# Mutational analysis of a minibinder against a MarR family regulator

The target is a MarR family transcriptional regulator from Actinomycetes, or possibly one domain of it.

Target sequence: MAELLTSRLGYLLKHAQLNFSQSGARALEPLNITGRQLAVLIVLDAAEPLSQLDAAKELGVDRTTMVALVDELEEKGLVERRRSPDDRRKNIVELTAHGKNTLAEGERRHQETEKAFLAGLTPIEAELFVRILKQLAADAEAPDDQPDEES

Starting binder sequence: HEDEDLSEEERREITRILRRESKKYLRMARRKYEREKREAGGGSSKVGKMGIALFDLEQMYENIEFFLDYGELKEAREEFNSFIEKAKKLLQ

All structures and binding outcomes below are computational predictions, and none has been measured.

## 1. Ile52→Ser

The Ile52→Ser mutation seems to hurt predicted binding severely. In the parent sequence, Ile52 lies in the binder's second helix and rests against Ala68 and Leu69 of the target. With serine, no reliable binding mode emerges. A small polar side chain probably cannot cover this hydrophobic patch, and isoleucine is retained.

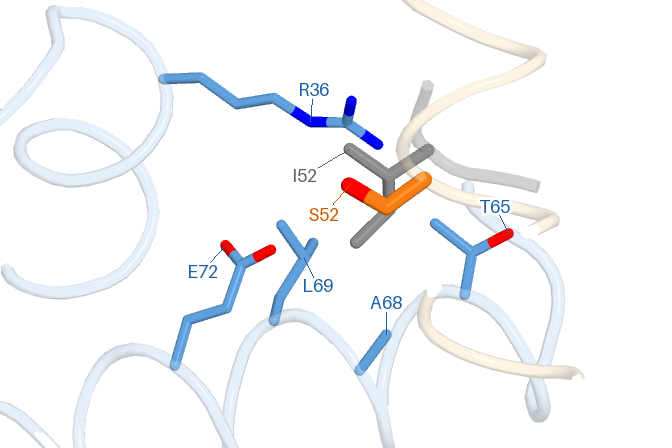
Ile52→Ser near target Arg36, Thr65, Ala68, Leu69 and Glu72, with the old side chain in gray, the new one in orange and target residues in blue. Each close-up shows one of several predicted models, with close polar atoms joined by dashes; a bond that most other predictions lack is treated as absent in the text.

## 2. Asp56→Glu

Relative to the parent sequence, Asp56→Glu is predicted to disfavor complex formation. Asp56, in the second helix, forms a salt bridge with target Arg36, whereas glutamate holds no stable contact. Binder Tyr33 gains a hydrogen bond to target Asp62 and binder Phe55 settles against target Arg36, but these do not compensate. Because the charge is unchanged, the extra methylene likely misplaces the carboxylate. Aspartate stays.

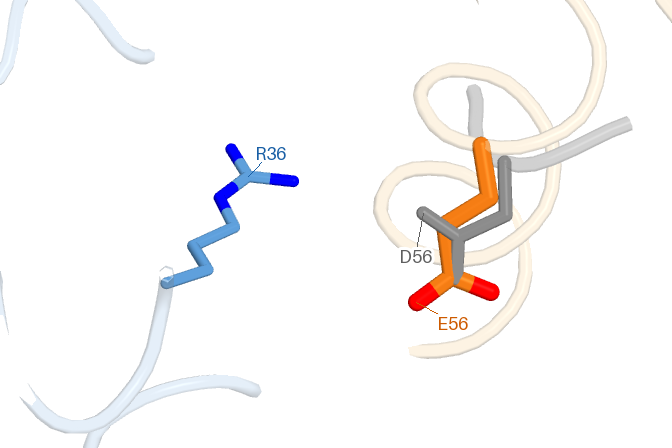
Asp56→Glu beside target Arg36.

## 3. Tyr70→Ala

Following Tyr70→Ala, predicted binding is greatly reduced. Tyr70, near the end of the second helix, lies against Leu5 and Tyr11 of the target. The alanine variant cannot be placed on the target with confidence, which suggests that the broad aromatic surface helps anchor this end of the binder. The mutation is dropped.

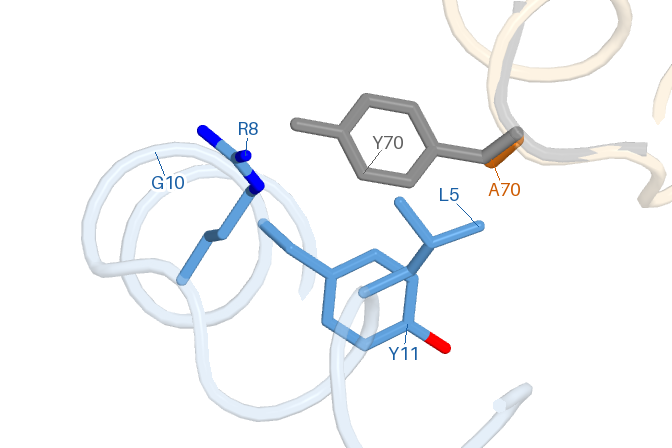
Tyr70→Ala, with the variant laid onto the earlier design's pose, near target Leu5, Arg8, Gly10 and Tyr11.

## 4. Phe66→Tyr

The Phe66→Tyr variant probably binds much more loosely than the parent sequence, according to the model. Phe66 projects from the second helix to sit against target Tyr11, Lys14 and His15. Adding just a hydroxyl leaves the complex without a dependable predicted arrangement. The site may lack room for that group, or a partner to offset its burial, and phenylalanine is kept.

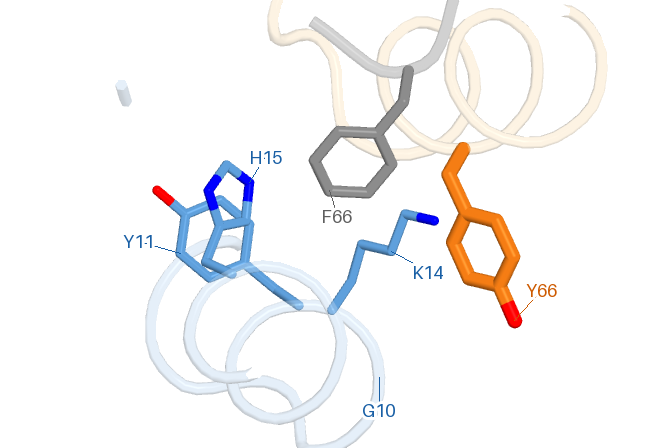
Phe66→Tyr among target Gly10, Tyr11, Lys14 and His15.

## 5. Gly43→Asp

The Gly43→Asp change seems to help predicted binding. Gly43, in the loop between the binder's helices, only grazes target Thr64, while aspartate forms a salt bridge with target Arg63. Elsewhere, binder Tyr33 gains hydrogen bonds to target Asp62 and Thr65, and binder Lys37 comes to rest on target Thr64. The new charge pair plausibly steadies the loop and the neighboring first helix against the target. This variant becomes the parent sequence.

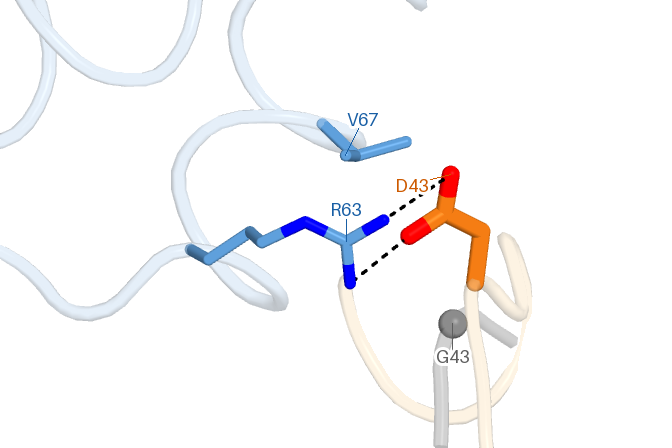
Gly43→Asp near target Arg63 and Val67.

## 6. Glu72→Phe

Compared with the new parent sequence, Glu72→Phe appears to disfavor the modelled complex. Binder Glu72, in the loop after the second helix, leans on target Tyr11 and hydrogen-bonds to target His15. Phenylalanine contacts target Leu5 and Tyr11 but cannot form that bond, and binder Phe66 also loses contact with the histidine. The added nonpolar surface seems a poor exchange for these interactions, so glutamate remains.

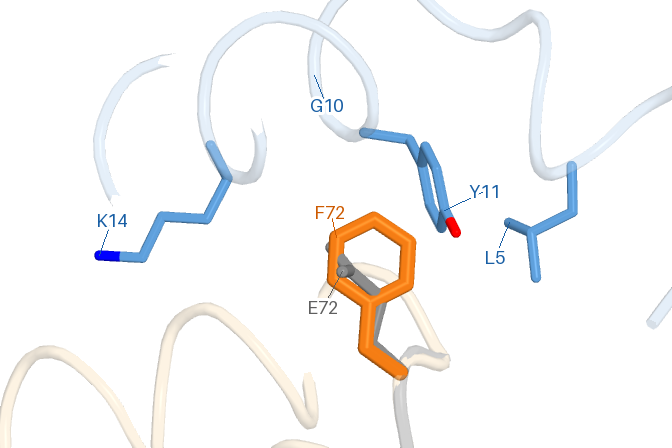
Binder Glu72→Phe, with the old binder laid onto the new pose, near target Leu5, Gly10, Tyr11 and Lys14.

## 7. Asp56→Ile

After Asp56→Ile, computed binding is sharply reduced. Isoleucine cannot replace the salt bridge to target Arg36 and finds no lasting contact of its own, while binder Lys37 comes away from target Thr64. Together with the glutamate trial, this suggests that the position needs both a negative charge and a short reach. The parent sequence is unchanged.

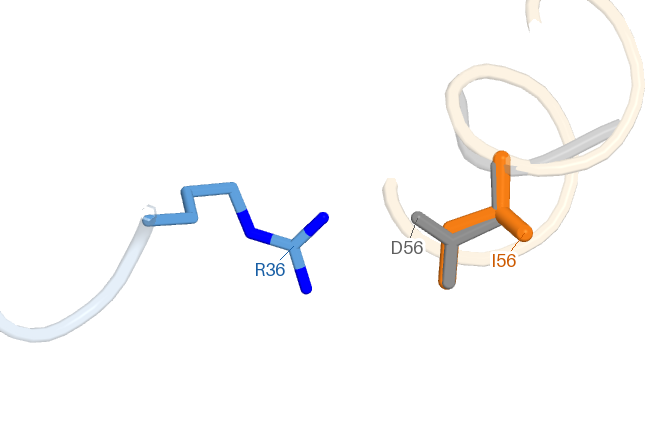
Asp56→Ile beside target Arg36.

## 8. Phe66→Gln

Phe66→Gln is expected to bind more loosely than the parent sequence. Glutamine lies against target Lys14 and hydrogen-bonds to it, but gives up the ring's contacts with target Tyr11 and His15. The penalty is milder than with tyrosine, perhaps because a flexible side chain can adapt to a tight site. Both results point to a preference for an unsubstituted, nonpolar ring, and Phe66 is retained.

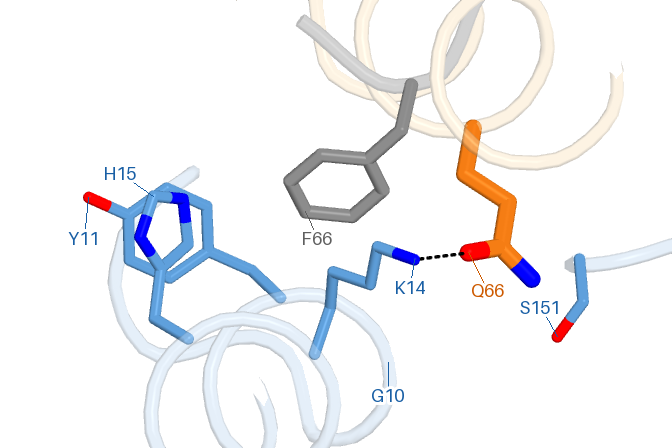
Phe66→Gln with target Gly10, Tyr11, Lys14, His15 and Ser151.

## 9. Phe55→Leu

The Phe55→Leu mutation seems to improve predicted binding. Phe55, in the second helix, only brushes target Arg36, whereas leucine nestles against target Arg36, Val61 and Thr65. Binder Ile52 also gains contact with target Glu72. The smaller, branched side chain probably fits this surface better than a rigid ring and lets the helix seat more closely. Leu55 joins Asp43 in the parent sequence.

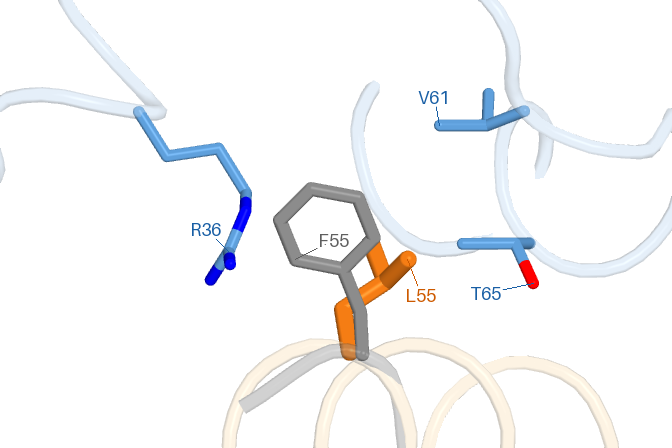
Phe55→Leu near target Arg36, Val61 and Thr65.

## 10. Gln59→Glu

Relative to the parent sequence, Gln59→Glu seems to leave predicted complex formation essentially unaffected. In the second helix, Gln59 makes marginal contact with target Lys14, and glutamate makes similarly marginal contact with target Arg36. No salt bridge forms despite these basic neighbors, which may be why the added charge brings no clear benefit. The mutation is not carried forward.

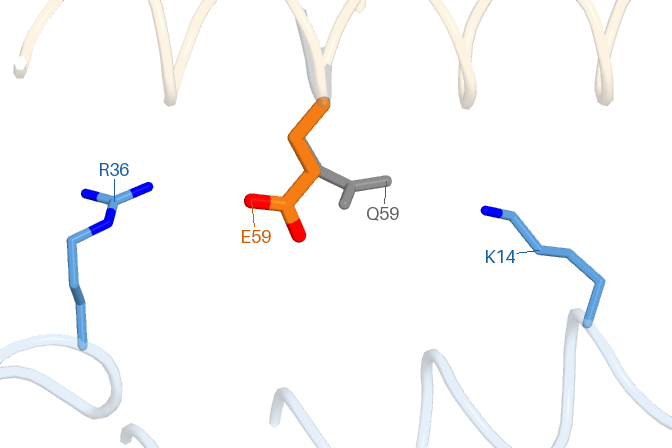
Gln59→Glu with target Lys14 and Arg36.

## 11. Gly42→Ala

Following Gly42→Ala, modelled binding is about the same. Gly42, in the loop between the helices, skims target Thr64, and alanine has no persistent contact with the target. The position appears peripheral enough to accept a methyl group without profiting from it. Glycine stays.

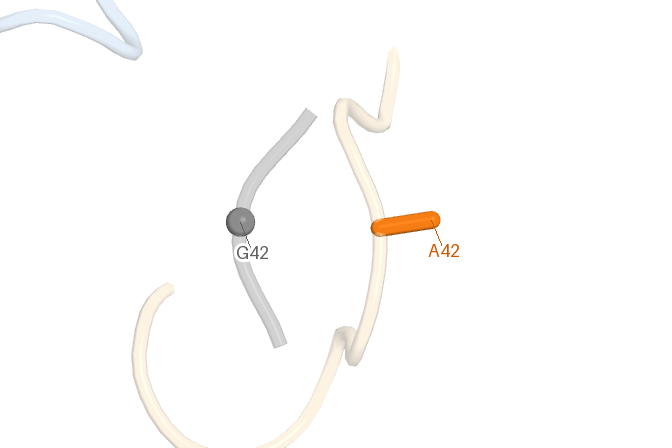
Gly42→Ala, with the old binder laid onto the new pose and no target residue close enough to be drawn.

## 12. Gly48→His

Gly48→His is predicted to bind far more loosely than the parent sequence. Gly48, early in the second helix, lightly touches target Thr64, Thr65 and Ala68. Histidine presses against target Thr64, Val67 and Ala68 and hydrogen-bonds to target Asp71, while binder Tyr33 gains contact with target Thr64.

However, binder Asp43 loses its salt bridge to target Arg63, and binder Val47 leaves target Thr64. The bulky ring probably props apart surfaces that glycine allows to meet, so its own contacts come at the expense of established ones. The mutation is discarded.

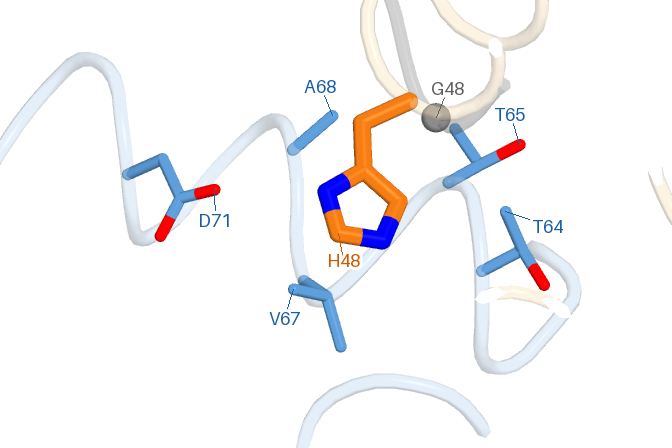
Gly48→His near target Thr64, Thr65, Val67, Ala68 and Asp71.

## 13. Tyr33→Leu

The Tyr33→Leu change seems to hurt computed binding. From the first helix, Tyr33 rests on target Asp62 and hydrogen-bonds to both it and target Thr65. Leucine keeps no consistent contact, and binder Lys37 again loses target Thr64. This polar patch likely calls for the reach and hydroxyl of tyrosine, which is retained.

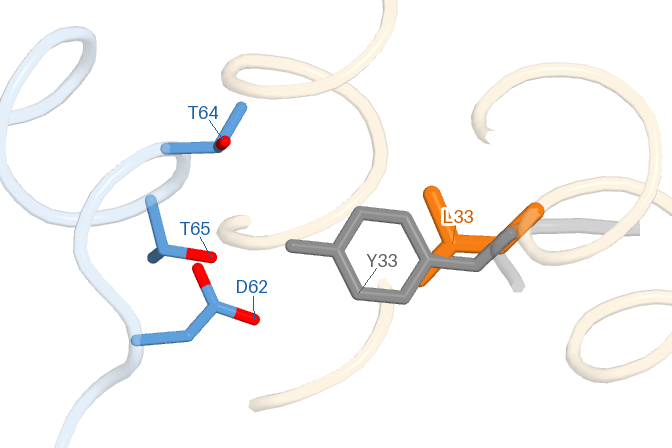
Tyr33→Leu near target Asp62, Thr64 and Thr65.

## 14. Ser45→Arg

Against the parent sequence, Ser45→Arg appears to make little difference to predicted complex formation. Ser45, at the start of the second helix, has only slight contact with target Asp71, while arginine forms a salt bridge with target Glu75. The contacts do not explain why this brings no gain. Serine is kept.

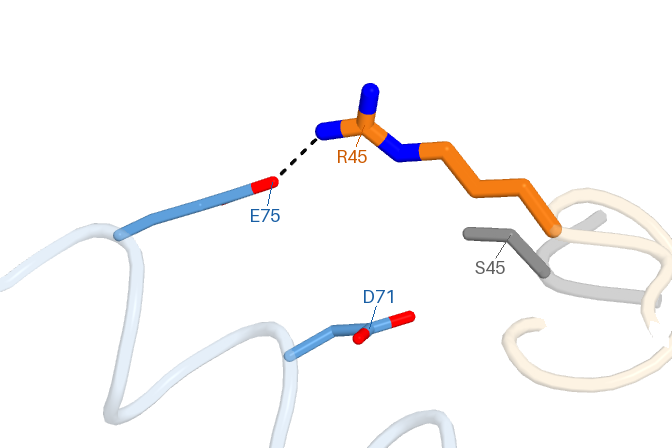
Ser45→Arg near target Asp71 and Glu75.

## 15. Phe67→Ala

With Phe67→Ala, predicted binding is reduced. Phe67, in the second helix, lies against target Leu18, and alanine makes no sustained contact. The loss of hydrophobic packing is the likely cause, although the cost is smaller than that of trimming binder Tyr70 to alanine. Phenylalanine remains.

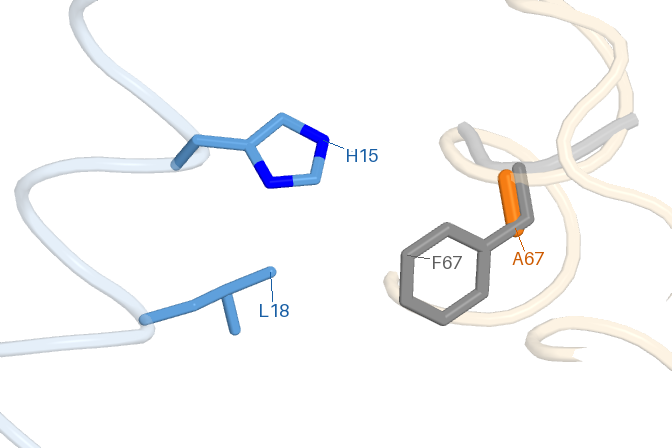
Phe67→Ala near target His15 and Leu18.

## Best design and target preferences

The best design carries Gly43→Asp + Phe55→Leu. It is predicted to bind far better than the starting binder, and its interface is modelled with confidence.

Final binder sequence: HEDEDLSEEERREITRILRRESKKYLRMARRKYEREKREAGGDSSKVGKMGIALLDLEQMYENIEFFLDYGELKEAREEFNSFIEKAKKLLQ

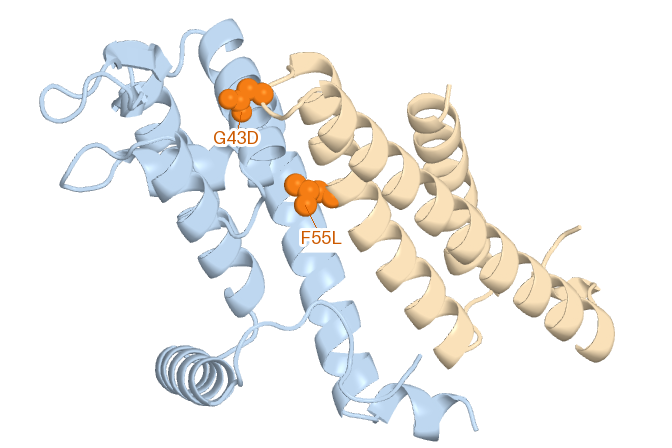
The whole final complex, with the target in pale blue, the binder in pale orange and the side chains that differ from the start as orange spheres.

The predictions favor closely fitted nonpolar side chains along the binder's second helix. Ile52 covers target Ala68 and Leu69, and Leu55 suits the surface formed by target Arg36, Val61 and Thr65. Further along, the binder's aromatic rings meet the target's N-terminal region: Phe66 on Tyr11, Lys14 and His15, Phe67 on Leu18, and Tyr70 on Tyr11.

Among polar interactions, the predictions favor aspartate at binder positions 43 and 56, paired with target Arg63 and Arg36, respectively. They also favor binder Tyr33 for hydrogen bonds to target Asp62 and Thr65, and binder Glu72 for those to target Tyr11 and His15. The changes tried at binder positions 42, 45 and 59 make little predicted difference.

The predictions argue against shrinking binder Ile52, Phe67 or Tyr70, adding polarity to Phe66, lengthening Asp56, or making Tyr33, Asp56 or Glu72 nonpolar. They also favor keeping glycine at binder position 48, where a bulky side chain appears to displace more useful contacts than it creates.